Q: The target is a catechol 2,3-dioxygenase-like lactoylglutathione lyase family enzyme: MSRLTLTGVNIGAPDPHALAAFYAALLGWEISREEEHDVYLSPPDGGPRTLSFQREEGFRPPVWPARPGGQQMMMHLEVMVDDLEAAVARAVSLGATVADFQPQDDVRVCLDPAGHPFCLWLGELSA

The starting nanobody, numbered sequentially along its chain, is: DVQLVESGGGLVQPGGSLRLSCAASESISSWYLMAWYRQGPGEQRELVAVIFRKGKTIYADSVKGRFTISRDNAKNMVYLLMSNLRPEDTAVYYCNRNRNDPWGQGTQVTVSS

Predicted complex (target, then binder):
């Protein structure tokens, strides 16, 4: 029998170093490994889940909402926040943009510096 | 195609005040946020203040308590009132809705004794 454990998510980018720096600053995470074409982020508390960024040849920024002929988003990150406007301001200060289409009041869809959509959503941590 | 024109910069002594203006080429009332940025000599452009459509304002720590962002939707104007200016506030100031929009020429603020 084999044990399966989800350890992370990899995100394609034209410049994985720049994109990793964005998410490290946004999340307060650390660059734990940096190679020519790959960068890894780890949470500061030593949790097992990582984000990694890989150089993607022929990268096309996603178009969201989806349109015929456009690159589909496929997957996106969701980041829980306790103050939506403050989190948006922080993301924008780091190089994100706010998407034009916003279907929910307690969520803000942003685009990272590579054009990937991601969501900031209001919630609270139990701990 | 959004055009933004900054004005109101100038030379001012430390402790002085200035009010910057940002004139937009279209209605601003539906814009989710509007922001002021600044860029000092040899530095990266940095966020200074944000005003959201619903009126909340957020400031960089370096200007909190000294600067006030506001907007006038009827005139399509966004303002930055700068008080108690310091030499480190010297920069070209820009307004923008979105980092991907074309940047204007900016307005120079120089704080010098």

A: Every structure and effect described here comes from a computer prediction, and none from a binding measurement.

Q: What does Asn98→Leu do in the binder's CDR3?

A: The starting design has no reliable placement on the target, so Asn98 has no contacts to describe. The mutant underperforms it in silico and is set aside. Its placement is also uncertain, leaving the drop unexplained.

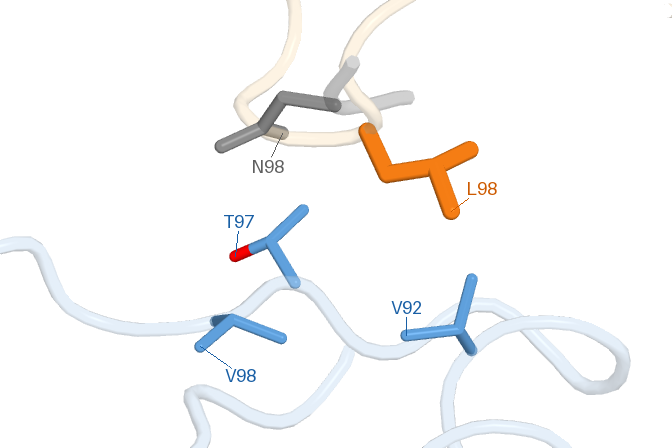
Asn98→Leu near target Val92, Thr97 and Val98, with the old side chain gray, the new one orange and target residues blue. In every panel, a dashed line is a polar contact in that particular model; only those that persist from model to model count as bonds in the text.

Q: And Asn98→His at the same position?

A: Against the starting design, computed binding goes down. Neither version settles into a dependable pose, so contacts offer no reason, and Asn98 stays.

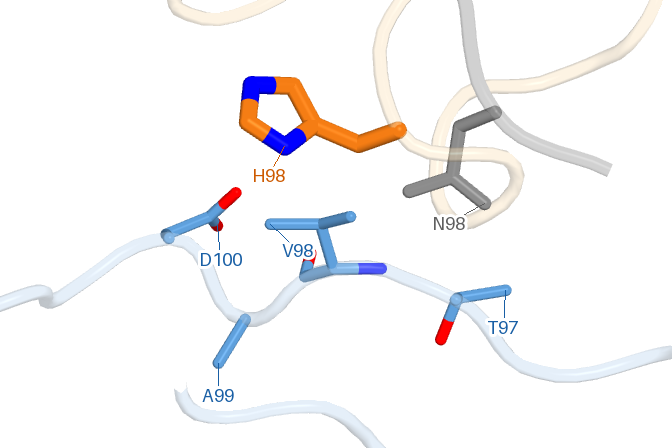
Asn98→His with target Thr97, Val98, Ala99 and Asp100.

Q: What about Asn98→Asp?

A: This replacement is predicted to stabilize the complex, and the mutant becomes the best design so far. A defined pose emerges, with binder Asp98 lying against target Val92 and Val98 and hydrogen bonding to the Val98 backbone. A carboxylate accepts hydrogen bonds strongly, so it may anchor the loop better than asparagine, histidine or leucine can.

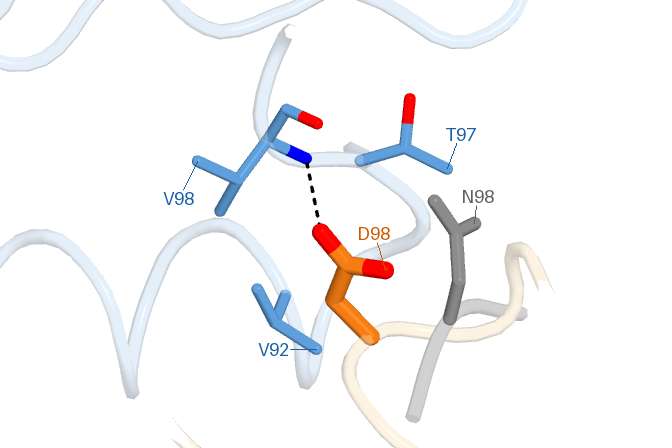
Asn98→Asp with target Val92, Thr97 and Val98.

Q: Building on that, how does Ile58→Tyr/Asn100→Pro fare?

A: Ile58 in CDR2 rests on target Ala86 and Ala89, while Asn100 in CDR3 touches target Thr97 and hydrogen bonds to the Val98 backbone. The mutant is predicted to bind far more weakly and is dropped. It has no clear pose. Tyrosine may crowd the target's helix, or proline may distort CDR3, but the two effects cannot be separated.

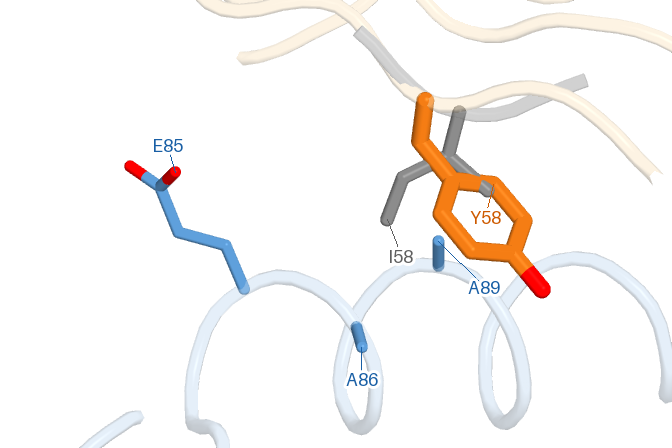
Ile58→Tyr with target Glu85, Ala86 and Ala89.

Q: What happens with Lys56→Arg in CDR2?

A: Lys56 forms a salt bridge with target Asp83 and leans on Glu85. Computed binding goes up, and the replacement is carried forward. Arg56 keeps those contacts and adds a salt bridge to target Glu85, probably because its broad guanidinium group can span neighboring acids more readily than lysine's amine.

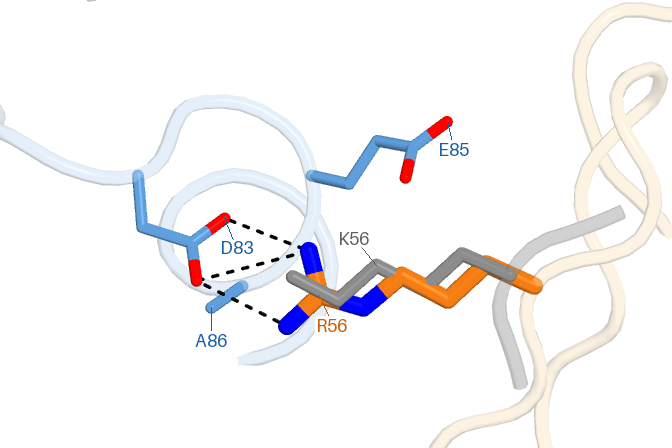
Lys56→Arg with target Asp83, Glu85 and Ala86.

Q: How about Phe52→Trp, also in CDR2?

A: Phe52 sits against Glu85 and Val88 on the target's helix. The replacement is expected to reduce affinity sharply, so Phe52 stays. The mutant cannot be placed with confidence, which suggests that the larger indole ring does not fit, even though it is also aromatic.

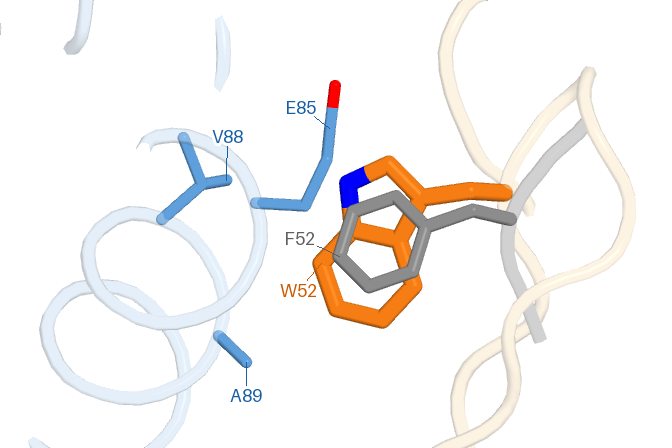
Phe52→Trp with target Glu85, Val88 and Ala89.

Q: And Phe52→Arg?

A: This exchanges the same ring, beside target Glu85 and Val88, for a positive charge. The mutant underperforms badly in silico and is discarded. No dependable pose remains. Any attraction to target Glu85 apparently fails to make up for the lost hydrophobic packing.

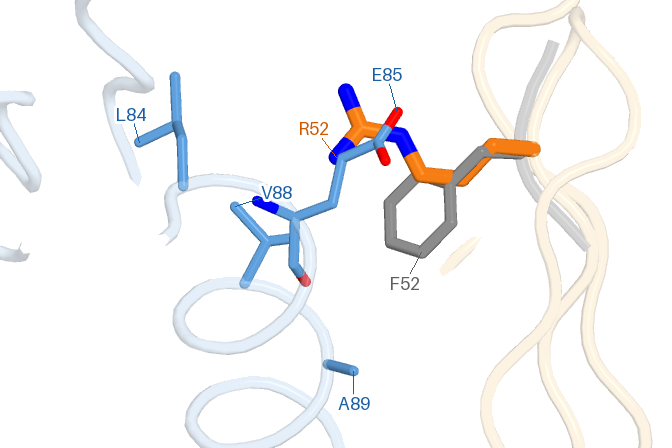
Phe52→Arg laid onto the earlier design's pose, with target Leu84, Glu85, Val88 and Ala89.

Q: What does Leu33→Val do in CDR1?

A: Leu33 only grazes target Val88 and Val98. Computed binding is essentially unchanged, and Leu33 is retained. Val33 brushes target Val98 alone. Binder Asp98 trades its packing and side-chain hydrogen bond with that valine for a bond between backbones, while binder Arg99 loses its hydrogen bond to target Val92 and gains a salt bridge to target Asp100. These shifts may roughly cancel.

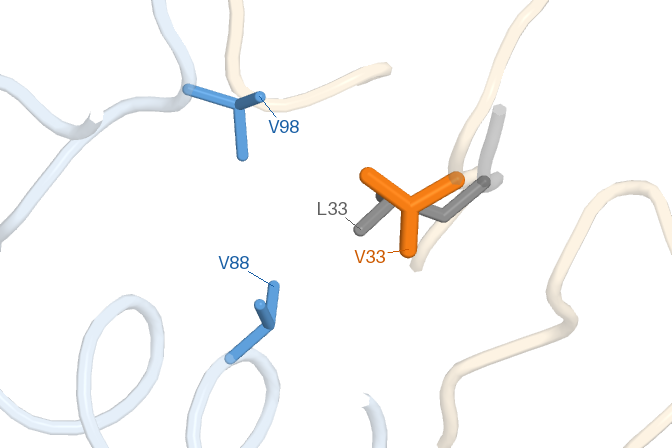
Leu33→Val with target Val88 and Val98.

Q: What comes of Tyr32→Asp/Phe52→Asn?

A: Tyr32 in CDR1 lies against target Val88 and Arg108, and Phe52 against target Glu85 and Val88. The pair is predicted to destabilize the complex severely and is not kept. The pose becomes uncertain. Small polar groups probably cover target Val88 poorly compared with aromatic rings, though neither replacement can be blamed alone.

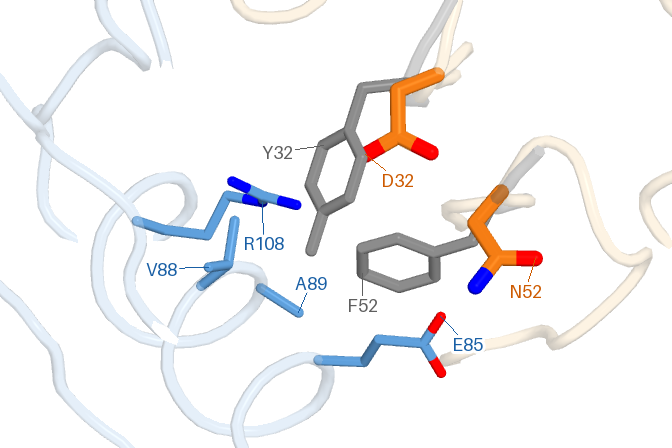
Tyr32→Asp/Phe52→Asn laid onto the earlier design's pose, with target Glu85, Val88, Ala89 and Arg108.

Q: What about Phe52→Gly on its own?

A: This removes the side chain that meets target Glu85 and Val88. Computed binding falls steeply, and Phe52 stays. The binder again lacks a defined placement. Taken with tryptophan and arginine, glycine suggests that this spot needs a hydrophobic group of about phenylalanine's size and shape.

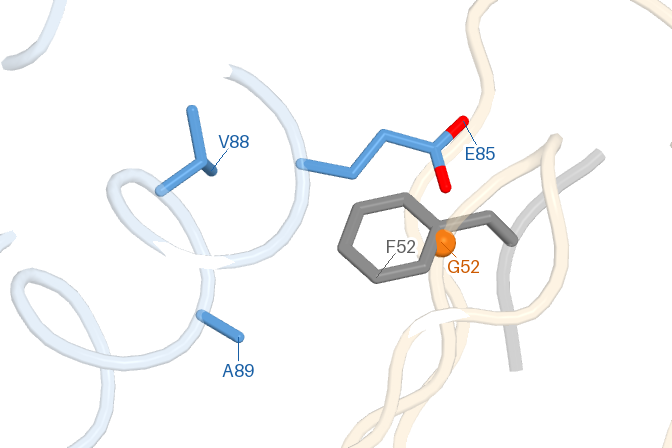
Phe52→Gly with target Glu85, Val88 and Ala89.

Q: And Leu33→Gly?

A: Leu33 makes only light contact with target Val88 and Val98. The mutant is predicted to bind much more weakly and is set aside. It has no trustworthy pose. Since valine is tolerated, a hydrophobic side chain here may support the binder's own loops, whereas glycine could leave a gap and loosen the backbone.

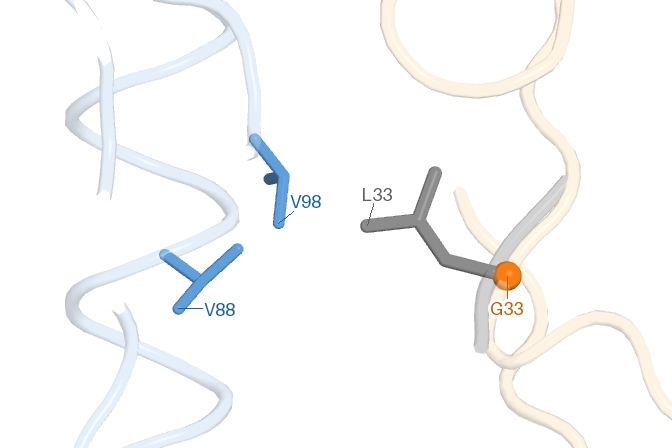
Leu33→Gly laid onto the earlier design's pose, with target Val88 and Val98.

Q: How does Arg53→Ser/Asn100→Ser fare?

A: Arg53 in CDR2 sits near target Arg108, another positive charge, and binder Asn100 contacts target Thr97 and the Val98 backbone. The mutant outperforms the best design so far in silico and takes its place. Neither serine holds a steady contact, but binder Arg97 gains a salt bridge to target Asp100. That bridge and relief from charge repulsion may outweigh the lost contacts, although each replacement's share is unknown.

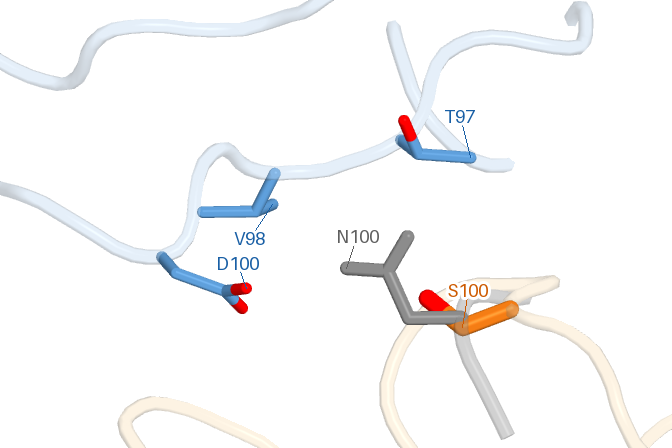
Asn100→Ser with target Thr97, Val98 and Asp100.

Q: From there, what does Tyr32→Phe do?

A: Tyr32 still rests on target Val88 and Arg108. Removing its hydroxyl is expected to reduce affinity, so tyrosine stays. Phe32 touches the same residues, but binder Phe52 loses its contact with target Val88. The hydroxyl may help position the rings, though no hydrogen bond from it to the target is evident.

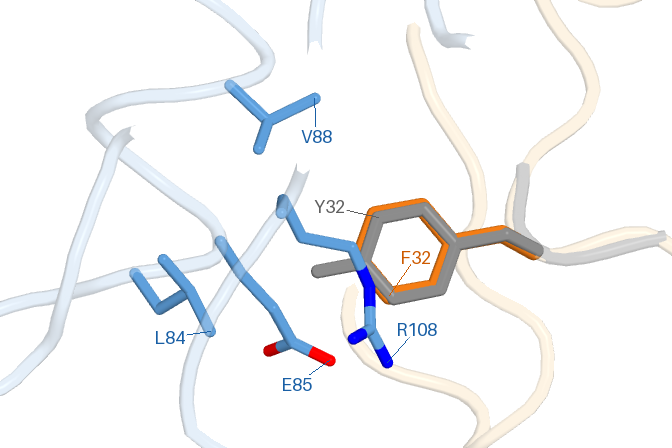
Tyr32→Phe with target Leu84, Glu85, Val88 and Arg108.

Q: What about Val50→Ile in CDR2?

A: Val50 just reaches target Ala89. The mutant is predicted to bind about as tightly, and Val50 is kept. Ile50 packs more fully against that alanine, but the added contact seems too small to matter.

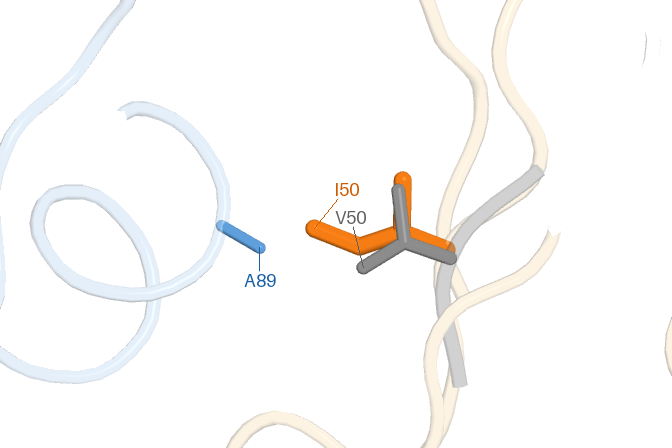
Val50→Ile with target Ala89.

Q: What happens with Tyr32→Phe/Arg99→Leu?

A: Tyr32 meets target Val88 and Arg108. Arg99 in CDR3 hydrogen bonds to the backbone of target Val92 and Ser93 and lies against Val92 and Gly95. Computed binding drops a long way, and the pair is rejected. No clear pose survives. Phe32 alone causes a smaller drop, so Leu99 probably adds to the harm, as its side chain cannot donate hydrogen bonds to the end of the target's helix.

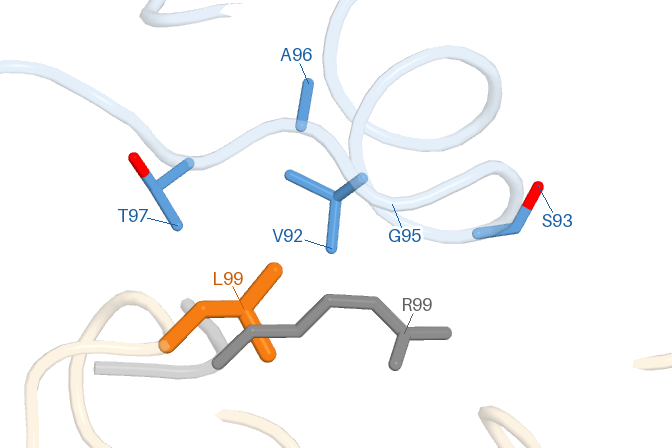
Arg99→Leu with target Val92, Ser93, Gly95, Ala96 and Thr97.

Q: How about Trp31→Ile in CDR1?

A: Trp31 has no consistent contact with the target. The replacement is expected to enhance affinity and joins the best design so far. Ile31 has no consistent contact either, and binder Phe52 slips off target Val88, so the contacts do not explain the gain. An effect on the shape of CDR1 is one possibility.

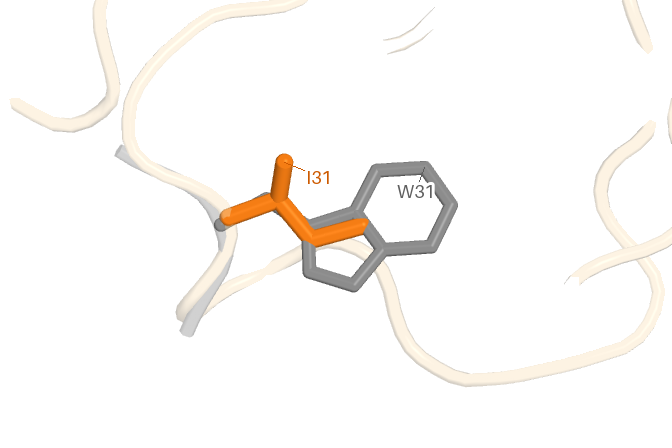
Trp31→Ile, with no target residue near enough to be drawn.

Q: What does Lys54→Ser do in CDR2?

A: Lys54 lightly brushes target Glu85. The mutant performs about equally in silico, so Lys54 remains. Ser54 hydrogen bonds to that glutamate, and binder Phe52 regains target Val88. Losing a positive charge near an acidic patch may offset these additions.

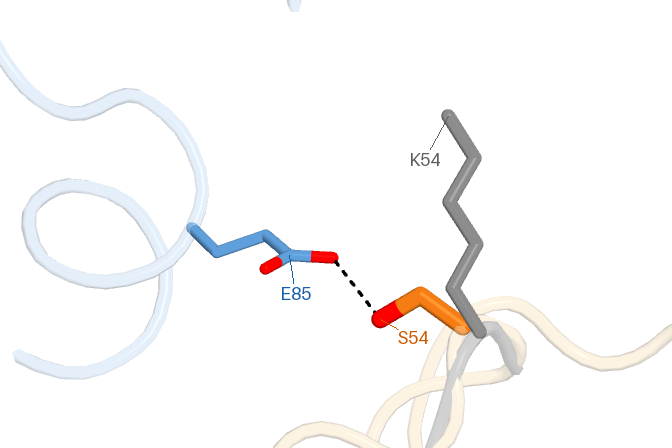
Lys54→Ser with target Glu85.

Q: And Tyr32→Ile/Ser100→Phe?

A: Tyr32 lies on target Val88 and Arg108, while binder Ser100 hardly reaches target Thr97. The pair is predicted to destabilize the complex greatly and is not adopted. Ile32 contacts target Val98 and Gln102 instead, and Phe100 finds no stable partner. Binder Phe52 picks up target Val88, and binder Asp98 picks up target Val92. Losing tyrosine's packing may be the main cost, but Phe100 could also contribute.

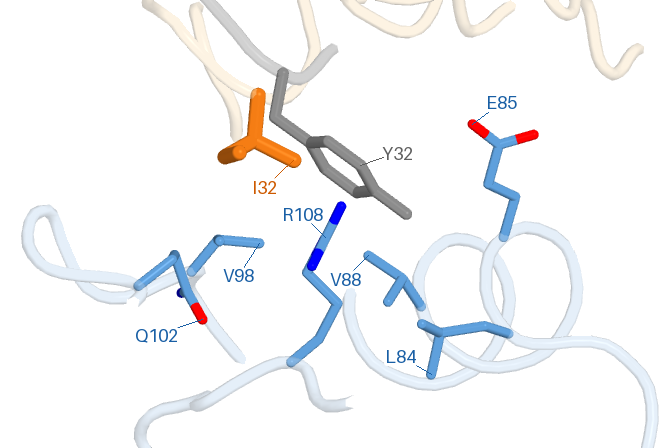
Tyr32→Ile with target residues including Val88, Val98, Gln102 and Arg108.

Q: Which design is best overall?

A: It carries Trp31→Ile/Arg53→Ser/Lys56→Arg/Asn98→Asp/Asn100→Ser. It is predicted to bind far more tightly than the starting nanobody, with a confidently modelled interface.

Its sequence is: DVQLVESGGGLVQPGGSLRLSCAASESISSIYLMAWYRQGPGEQRELVAVIFSKGRTIYADSVKGRFTISRDNAKNMVYLLMSNLRPEDTAVYYCNRDRSDPWGQGTQVTVSS

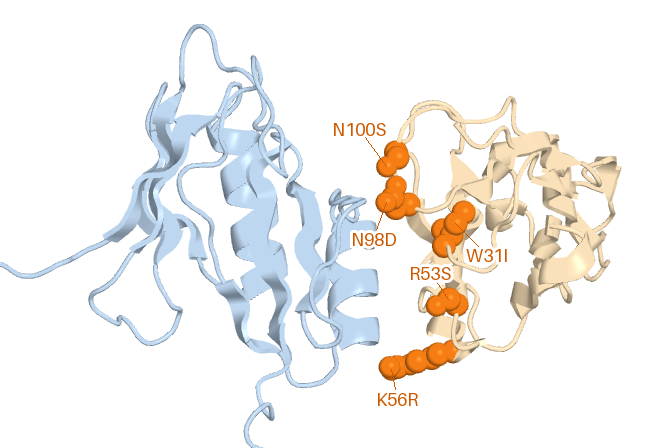
The whole final complex, with the target pale blue, the binder pale orange and side chains that differ from the start as orange spheres.

Q: What does this target want from a binder?

A: The predictions favor close packing along the target's helix, flanked by polar anchors. In CDR3, they favor aspartate at 98 to hydrogen bond to the backbone of target Val98, and arginine at 99 to bond to the backbone of target Val92 and Ser93. Arginine at binder position 56 matches target Asp83 and Glu85, while binder Arg97 pairs with target Asp100.

For packing, they favor tyrosine at 32 against target Val88 and Arg108, and phenylalanine at 52 against target Glu85. Binder Ile58 covers target Ala86 and Ala89, and the binder's framework Leu47 covers target Val92 and Ser93, though no mutant isolates either. Binder position 33 accepts leucine or valine, and isoleucine is preferred to tryptophan at 31 for reasons that remain unclear.

The predictions disfavor glycine at binder position 33, leucine or histidine at 98, losing the hydroxyl of Tyr32, and enlarging, charging or removing the side chain at 52. More tentatively, since the evidence comes from paired replacements, they favor keeping position 58 compact, position 100 small and polar, and positive charge at 53 away from target Arg108.